# Nanobody designs against a Leifsonia siderophore-interacting protein

The target is the siderophore-interacting protein C-terminal domain-containing protein from Leifsonia, possibly represented here by a single domain.

Target sequence: MPAHFLLVGDETDLPVLQPLVSRLPVDAYGQIYLEVRDGMDAMIWPVPPGIQVTWLVRGDRHAARGDLAMRAVAAWIDEWMPEAMGEEQAPFVMWLGCRGNTRADAVFGDLGARIESRRAHPGAA

Starting nanobody, numbered sequentially along the chain: QVQLVESGGGLVQAGGSLRLSCAASGRTLSTYVVGWFRQAQGKEREFVATIRWSTGITYYTNSVKGRFTISRDDATNTVYLQMNSLKPEDTAIYYCAAFEVDDRLIGPVYPFMDYWGQGTQVTVSS

Modelled complex:
């Protein structure tokens, strides 16, 4: 069963994200959200057919770095996570960047902990 | 870099038990996810189990849940796979694999494995 991916970052995360993206299985599906200040949304990222890359451009309103990424993650969780919380479900693989933004660090860290704890049976073998 | 060496494979009767070991050298595994994969003759390699070293959180493929247990030993930088109630369909070459992770990567990471051992044969006779 293919894994469901959510990879989220800003321009400072590209050196970490590019290697991960290059390793996605051919049958991977899911979303990559890239928050950028400008112009970088013209980059081409070779991805499997089931992966959609969405650029989150901050524009000239000076949104804090990480704000658009956090909103994208929240919407994604609302859409996909109820199904994924089952122990028997296809694995979710998430990478939630924007490191250095205090709010994003707290939100993404808490979210990761909650997701792992709801899978609750660490090796119920 | 990380070097992985599997051991503990062999021939065992159905219903029996076997423990595989994967010793790592070069670096400690504290920032890694380590796992076991297997490949039966004529089939694609499949995920068996992983453990995130820092948290102890594990994932298993459905066919081994309840029979196999992955564990780790910090003192020896070693990962184990305890295999109980073995069946002929468990016959395969078992590979240890590892991927360095940070606190931003969540979930099973078996698609990303970087370092692989040479494999150890497990044969389960009926």

All structures and changes in binding described here are computational predictions, not laboratory measurements.

Design 1. Changing the binder's leucine 105 to arginine, in CDR3, lowers predicted affinity relative to the starting nanobody, which remains the reference. Both side chains lie against target Trp95, but the pose shifts. Binder Arg104 loses its hydrogen bonds to the backbone of target Leu96 and Gly97, along with its salt bridge to target Asp105. A charged side chain may be a poor replacement for a hydrophobic one at this spot.

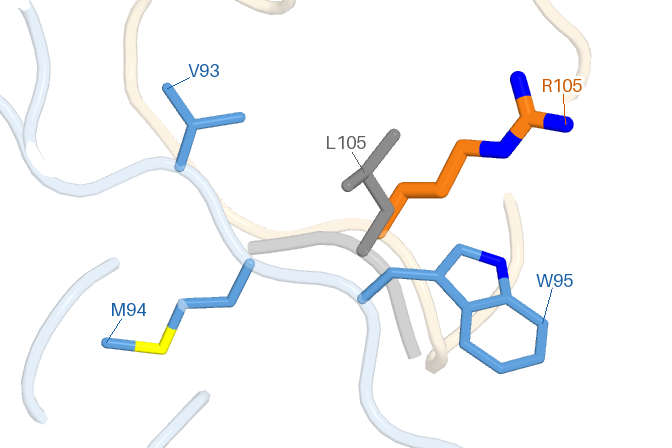
Leucine 105 to arginine beside target Val93, Met94 and Trp95, with the old side chain gray, the new one orange and target residues blue. These views use one predicted model apiece and draw its polar contacts as dashes; the description keeps to bonds found in a majority of the models.

Design 2. Changing isoleucine 106 to tyrosine in CDR3 is expected to help, and this design becomes the reference. Tyr106 keeps the backbone hydrogen bond with target Met94 and the contacts with target Gly112 and Glu116, and it also reaches target Leu96. The larger ring probably fills the space between the target's strand and helix more fully. The gain comes even though binder Arg104 loses its salt bridge to target Asp105.

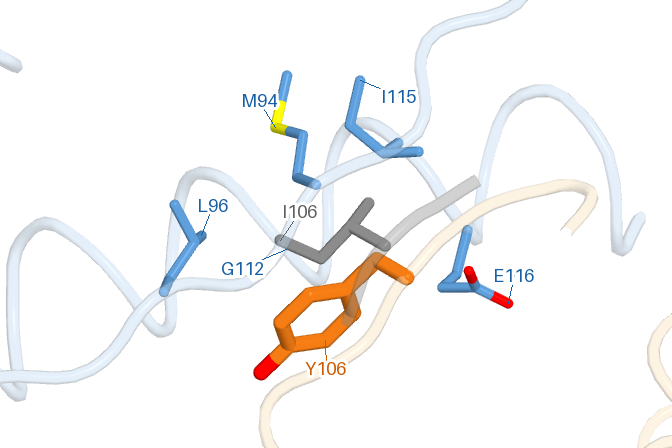
Isoleucine 106 to tyrosine, with target Met94, Leu96, Gly112 and Glu116.

Design 3. Three CDR3 changes, aspartate 103 to glutamine, arginine 104 to tryptophan and glycine 107 to serine, make predicted affinity fall sharply. The complex cannot be modelled reliably, so the new contacts are unknown. In the reference, binder Asp103 forms a salt bridge with target Arg99, Arg104 lies against target Trp95, Leu96 and Arg99, and the Gly107 backbone bonds to target Glu116. Disturbing any of these could contribute.

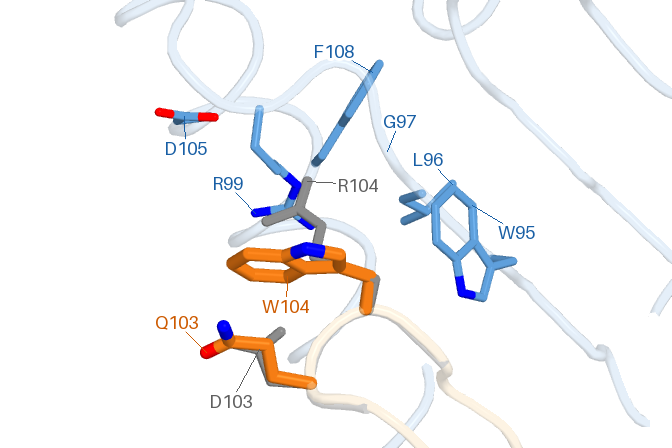
Arginine 104 to tryptophan and aspartate 103 to glutamine, near target Trp95, Leu96 and Arg99.

Design 4. Combining phenylalanine 99 to leucine, arginine 104 to lysine and tyrosine 106 to proline, all in CDR3, is expected to hurt badly. No dependable binding arrangement emerges. Binder Phe99 only grazes target Leu20 and Arg23 in the reference, whereas Arg104 and Tyr106 bond to the backbone of target Leu96 and Met94. Proline lacks an amide hydrogen and could disrupt that pairing, although its effect is not isolated.

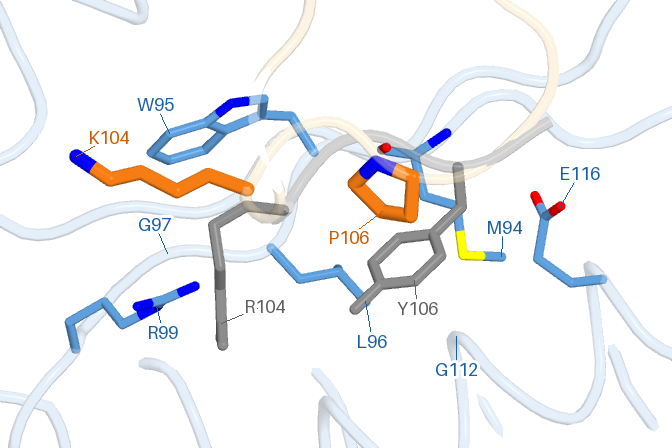
Arginine 104 to lysine and tyrosine 106 to proline, overlaid on the reference pose near target Met94, Leu96 and Arg99.

Design 5. With isoleucine 57 to alanine in CDR2, plus proline 108 to glutamate and tyrosine 110 to valine in CDR3, predicted affinity falls. Glu108 gains a backbone hydrogen bond with target Phe92 but gives up the proline's contact with target Val93. Ala57 touches target Arg119 instead of Glu116, and Val110 loses the tyrosine's faint contact with target Met1 and Ala3. Target Glu116 trades a hydrogen bond from binder Tyr59 for a salt bridge with binder Arg52. These mixed effects point to no single cause.

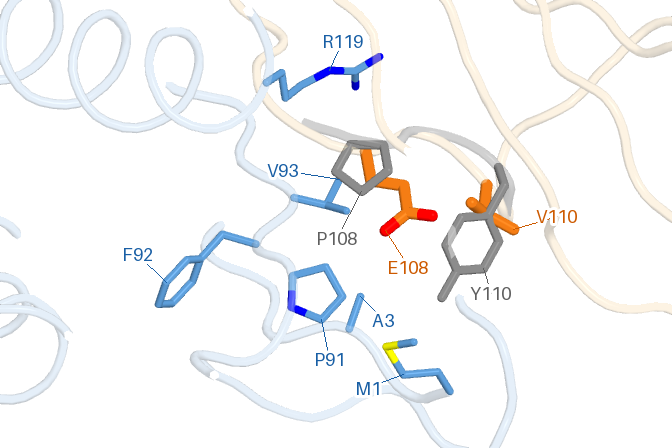
Proline 108 to glutamate and tyrosine 110 to valine, with target Met1, Ala3, Pro91, Phe92 and Val93.

Design 6. Valine 34 to isoleucine in CDR1, with proline 108 to alanine and proline 111 to histidine in CDR3, raises predicted affinity, and all three enter the reference. Residue 34 has no lasting contact with the target in either form, and His111 touches target Phe5 and Pro25 as the proline did. Ala108 exchanges contacts with target Pro91 and Val93 for a backbone hydrogen bond with target Phe92. Removing this proline plausibly extends the pairing with the target's strand, but Design 5 makes the same bond, so that bond does not guarantee a gain.

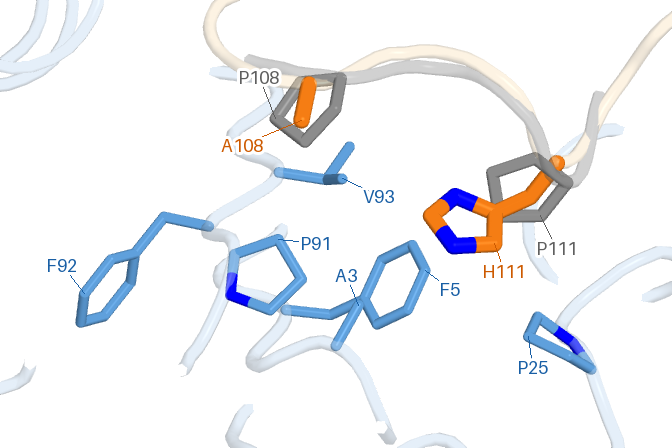
Proline 111 to histidine and proline 108 to alanine, with target Phe5, Pro25, Pro91 and Phe92.

Design 7. Predicted affinity drops steeply when CDR3 receives tyrosine 106 to threonine, histidine 111 to serine and aspartate 114 to tryptophan. The binder's placement becomes too uncertain to interpret. The changes remove the rings that contact target Leu96, Gly112 and Glu116 (Tyr106) and target Phe5 and Pro25 (His111), as well as the charge that pairs with target Arg23 (Asp114). Their separate costs are unknown.

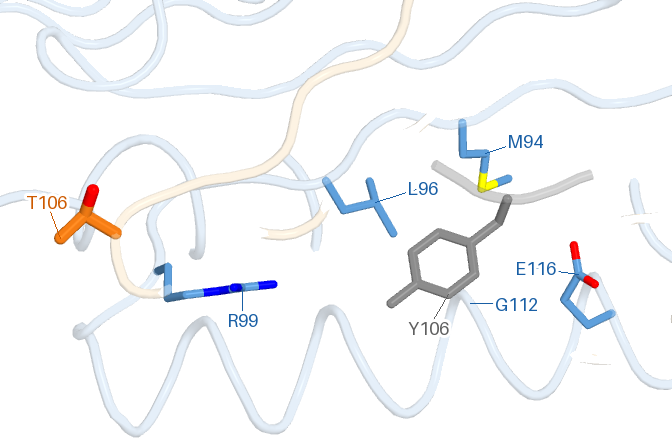
Tyrosine 106 to threonine, overlaid on the reference pose near target Met94, Leu96, Gly112 and Glu116.

Design 8. Glutamate 100 to lysine, arginine 104 to asparagine and leucine 105 to phenylalanine, all in CDR3, are expected to help greatly, and this design becomes the reference. Asn104 keeps the arginine's contacts with target Trp95, Leu96 and Arg99, but hydrogen-bonds to Arg99 instead of placing a like charge beside it. Phe105 retains target Trp95 and extends to target Leu20. Binder Asp103 swaps its salt bridge to target Arg99 for a backbone hydrogen bond, and residue 100 still makes no consistent contact. Less repulsion and fuller hydrophobic packing may both contribute.

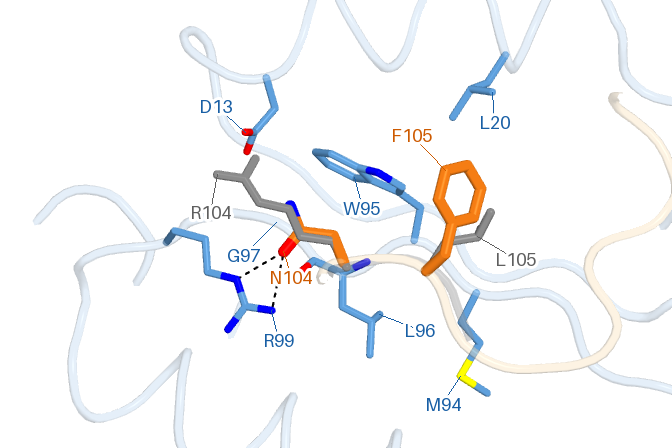
Arginine 104 to asparagine and leucine 105 to phenylalanine, with target Leu20, Trp95, Leu96 and Arg99.

Design 9. Reverting asparagine 104 to arginine and phenylalanine 105 to leucine, while changing histidine 111 to phenylalanine, causes a large fall in predicted affinity. Arg104 again puts a positive charge near target Arg99, and Leu105 does not reach target Leu20. Salt bridges from binder Arg104 to target Asp13 and from binder Asp103 to target Arg99 apparently do not compensate, nor does the wider contact made by Phe111.

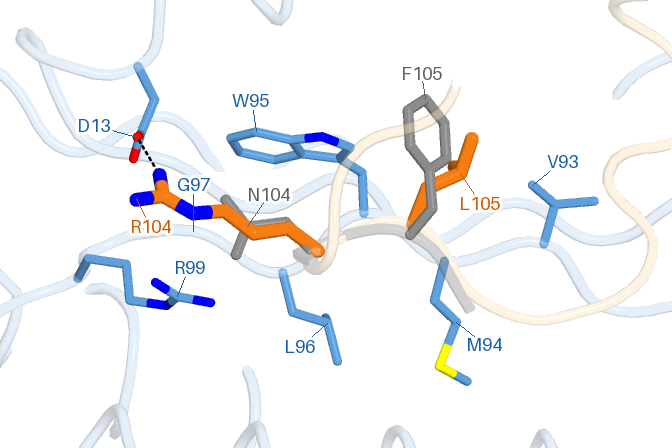
Asparagine 104 to arginine and phenylalanine 105 to leucine, with target Asp13, Trp95, Leu96 and Arg99.

Design 10. On its own, histidine 111 to phenylalanine is expected to hurt. Phe111 keeps target Phe5 and Pro25 and adds target Ala3 and Val93, so the contacts do not explain the loss. The fall is smaller than in Design 9, which suggests that the reversions at binder positions 104 and 105 carry a cost of their own.

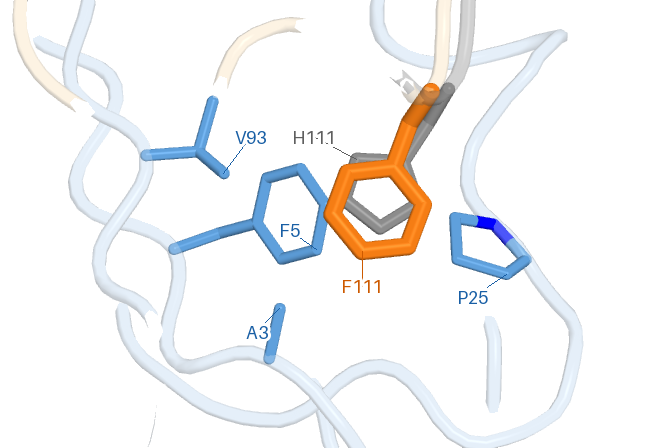
Histidine 111 to phenylalanine, with target Ala3, Phe5, Pro25 and Val93.

Design 11. Aspartate 102 to valine, asparagine 104 to tryptophan and alanine 108 to tryptophan, all in CDR3, lower predicted affinity sharply. No trustworthy complex is obtained. Valine cannot reproduce the side-chain hydrogen bonding of Asp102, which bonds to target Trp95 in the reference. The tryptophans may also crowd positions where the binder's backbone meets target Leu96 and Phe92.

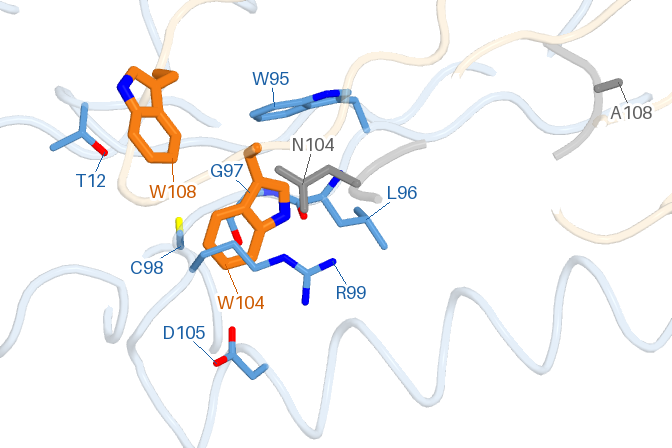
Asparagine 104 to tryptophan and alanine 108 to tryptophan, overlaid on the reference pose near target Trp95, Leu96 and Arg99.

Design 12. Phenylalanine 112 to aspartate, a single CDR3 change, is expected to hurt severely. The backbone hydrogen bond to target Arg23 survives, but the ring's packing against target Phe5, Leu20 and Arg23 disappears, and the aspartate forms no salt bridge in return. Binder Phe105 also loses target Leu20, and binder Ala108 loses its bond with target Phe92. The ring appears to anchor the loop on a largely hydrophobic patch.

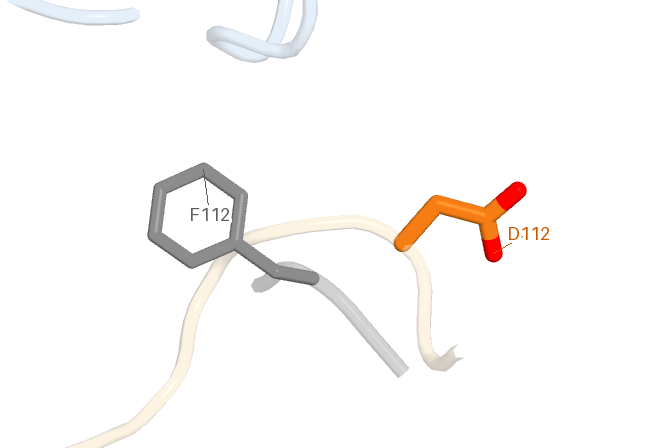
Phenylalanine 112 to aspartate, with the earlier binder overlaid on the new pose and no target residue near enough to draw.

Design 13. Isoleucine 57 to histidine and tyrosine 59 to glutamine in CDR2, together with glycine 107 to arginine in CDR3, make predicted affinity fall steeply. His57 adds a hydrogen bond to target Glu116, but Gln59 loses the tyrosine's contact with target Arg119. Arg107 lies against target Phe92, Ile115 and Glu116, with its charge near target Arg118. Its bulk may displace its neighbours, since binder Tyr106 loses target Glu116 and binder Ala108 no longer bonds to target Phe92.

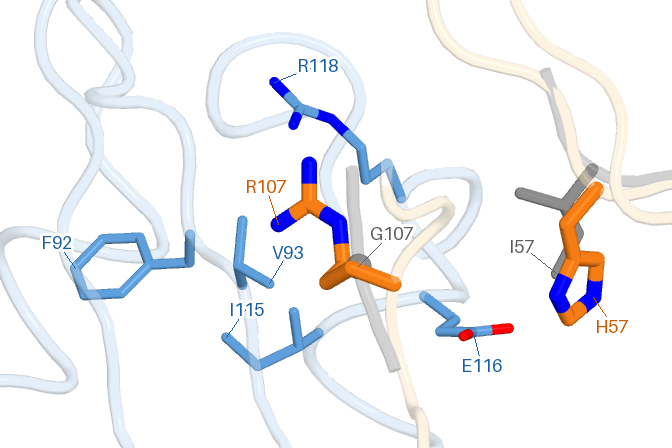
Glycine 107 to arginine and isoleucine 57 to histidine, with target Phe92, Ile115, Glu116 and Arg118.

Design 14. The CDR3 changes phenylalanine 99 to methionine, phenylalanine 105 to leucine and histidine 111 to asparagine are expected to hurt considerably. Met99 loses a marginal contact with target Leu20 and Arg23, Leu105 keeps target Trp95 but not Leu20, and Asn111 keeps target Pro25 but not Phe5. Together they probably leave the patch around target Phe5 and Leu20 less well covered.

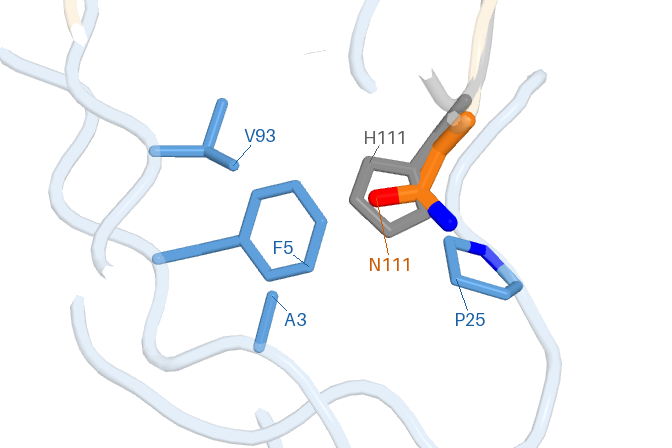
Histidine 111 to asparagine, with target Ala3, Phe5, Pro25 and Val93.

Design 15. Predicted affinity falls a long way with asparagine 104 to phenylalanine, glycine 107 to tyrosine and histidine 111 to isoleucine in CDR3. Phe104 keeps the backbone bond with target Leu96 but loses the hydrogen bond to target Arg99. Tyr107 gives up the glycine's backbone bond to target Glu116, while touching target Phe92, Ile115 and Glu116 and bonding to target Arg119. Ile111 preserves the histidine's contacts. The lost bonds may matter, but the contacts do not clearly account for so large a fall.

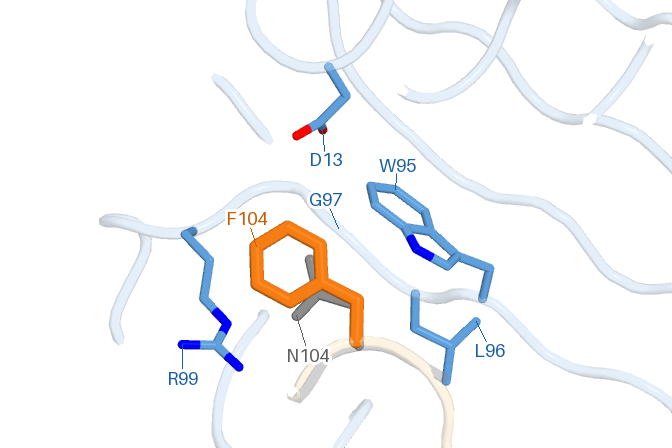
Asparagine 104 to phenylalanine, with target Trp95, Leu96, Gly97 and Arg99.

Design 16. Tyrosine 59 to arginine, alone in CDR2, produces a large drop in predicted affinity. The tyrosine rests against target Arg119, whereas Arg59 leaves it and hydrogen-bonds to the backbone of target Ile115. Binder Asp103 also loses its backbone bond to target Arg99. An aromatic ring can stack against an arginine, so it probably suits this site better than a second positive charge.

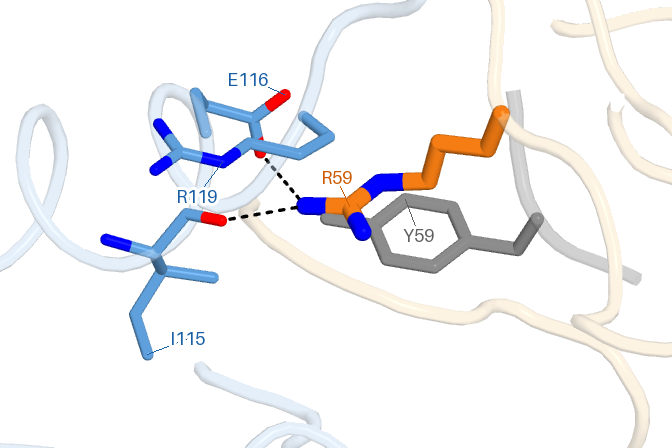
Tyrosine 59 to arginine, with target Ile115, Glu116 and Arg119.

Design 17. Isoleucine 57 to threonine in CDR2, with phenylalanine 105 to leucine and tyrosine 110 to proline in CDR3, is expected to hurt markedly. Thr57 replaces packing against target Glu116 with a hydrogen bond, and Pro110 loses the tyrosine's light touch on target Pro91. Leu105 again falls short of target Leu20. That loss recurs in Designs 9 and 14, making it a plausible cause, though always alongside other changes.

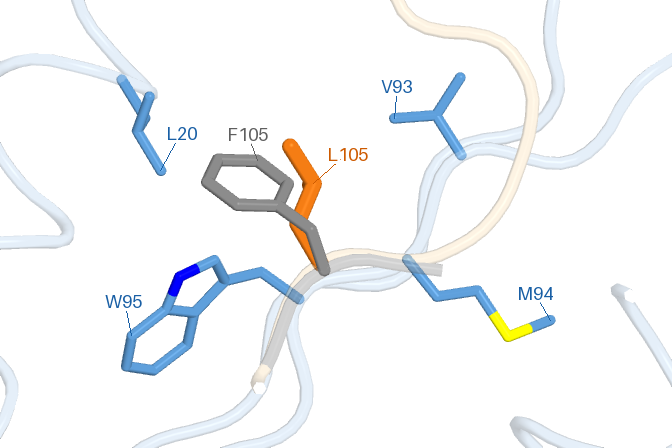
Phenylalanine 105 to leucine, with target Leu20, Val93, Met94 and Trp95.

Design 8 is the best overall, with a confidently modelled interface and much higher predicted affinity than the starting nanobody. It carries Ile34, Lys100, Asn104, Phe105, Tyr106, Ala108 and His111.

Final sequence: QVQLVESGGGLVQAGGSLRLSCAASGRTLSTYVIGWFRQAQGKEREFVATIRWSTGITYYTNSVKGRFTISRDDATNTVYLQMNSLKPEDTAIYYCAAFKVDDNFYGAVYHFMDYWGQGTQVTVSS

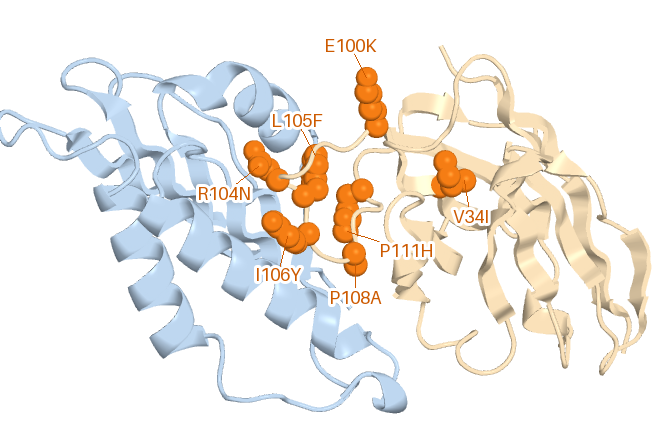
The final complex, with the target pale blue, the binder pale orange and side chains that differ from the start as orange spheres.

The predictions favor a CDR3 that runs along the target's strand, with binder positions 104, 106 and 108 bonding to the backbone of target Leu96, Met94 and Phe92. Aromatic side chains suit the surrounding surface: binder Tyr106 between target Leu96 and the neighbouring helix, Phe105 across target Trp95 and Leu20, Phe112 against target Phe5, Leu20 and Arg23, and Tyr59 of CDR2 against target Arg119. Single changes support the choices at 59, 106 and 112, and favor histidine over phenylalanine at 111.

Combined changes give less certain support to a small, neutral hydrogen-bonding residue at binder position 104, glycine at 107 and alanine at 108. The best design also keeps binder Asp102 against target Trp95 and binder Asp114 paired with target Arg23. The predictions disfavor arginine at binder positions 59 and 105 and aspartate at 112, and they caution against proline at 106 and bulky side chains at 104, 107 and 108. Added contacts alone do not reliably raise predicted affinity against this target.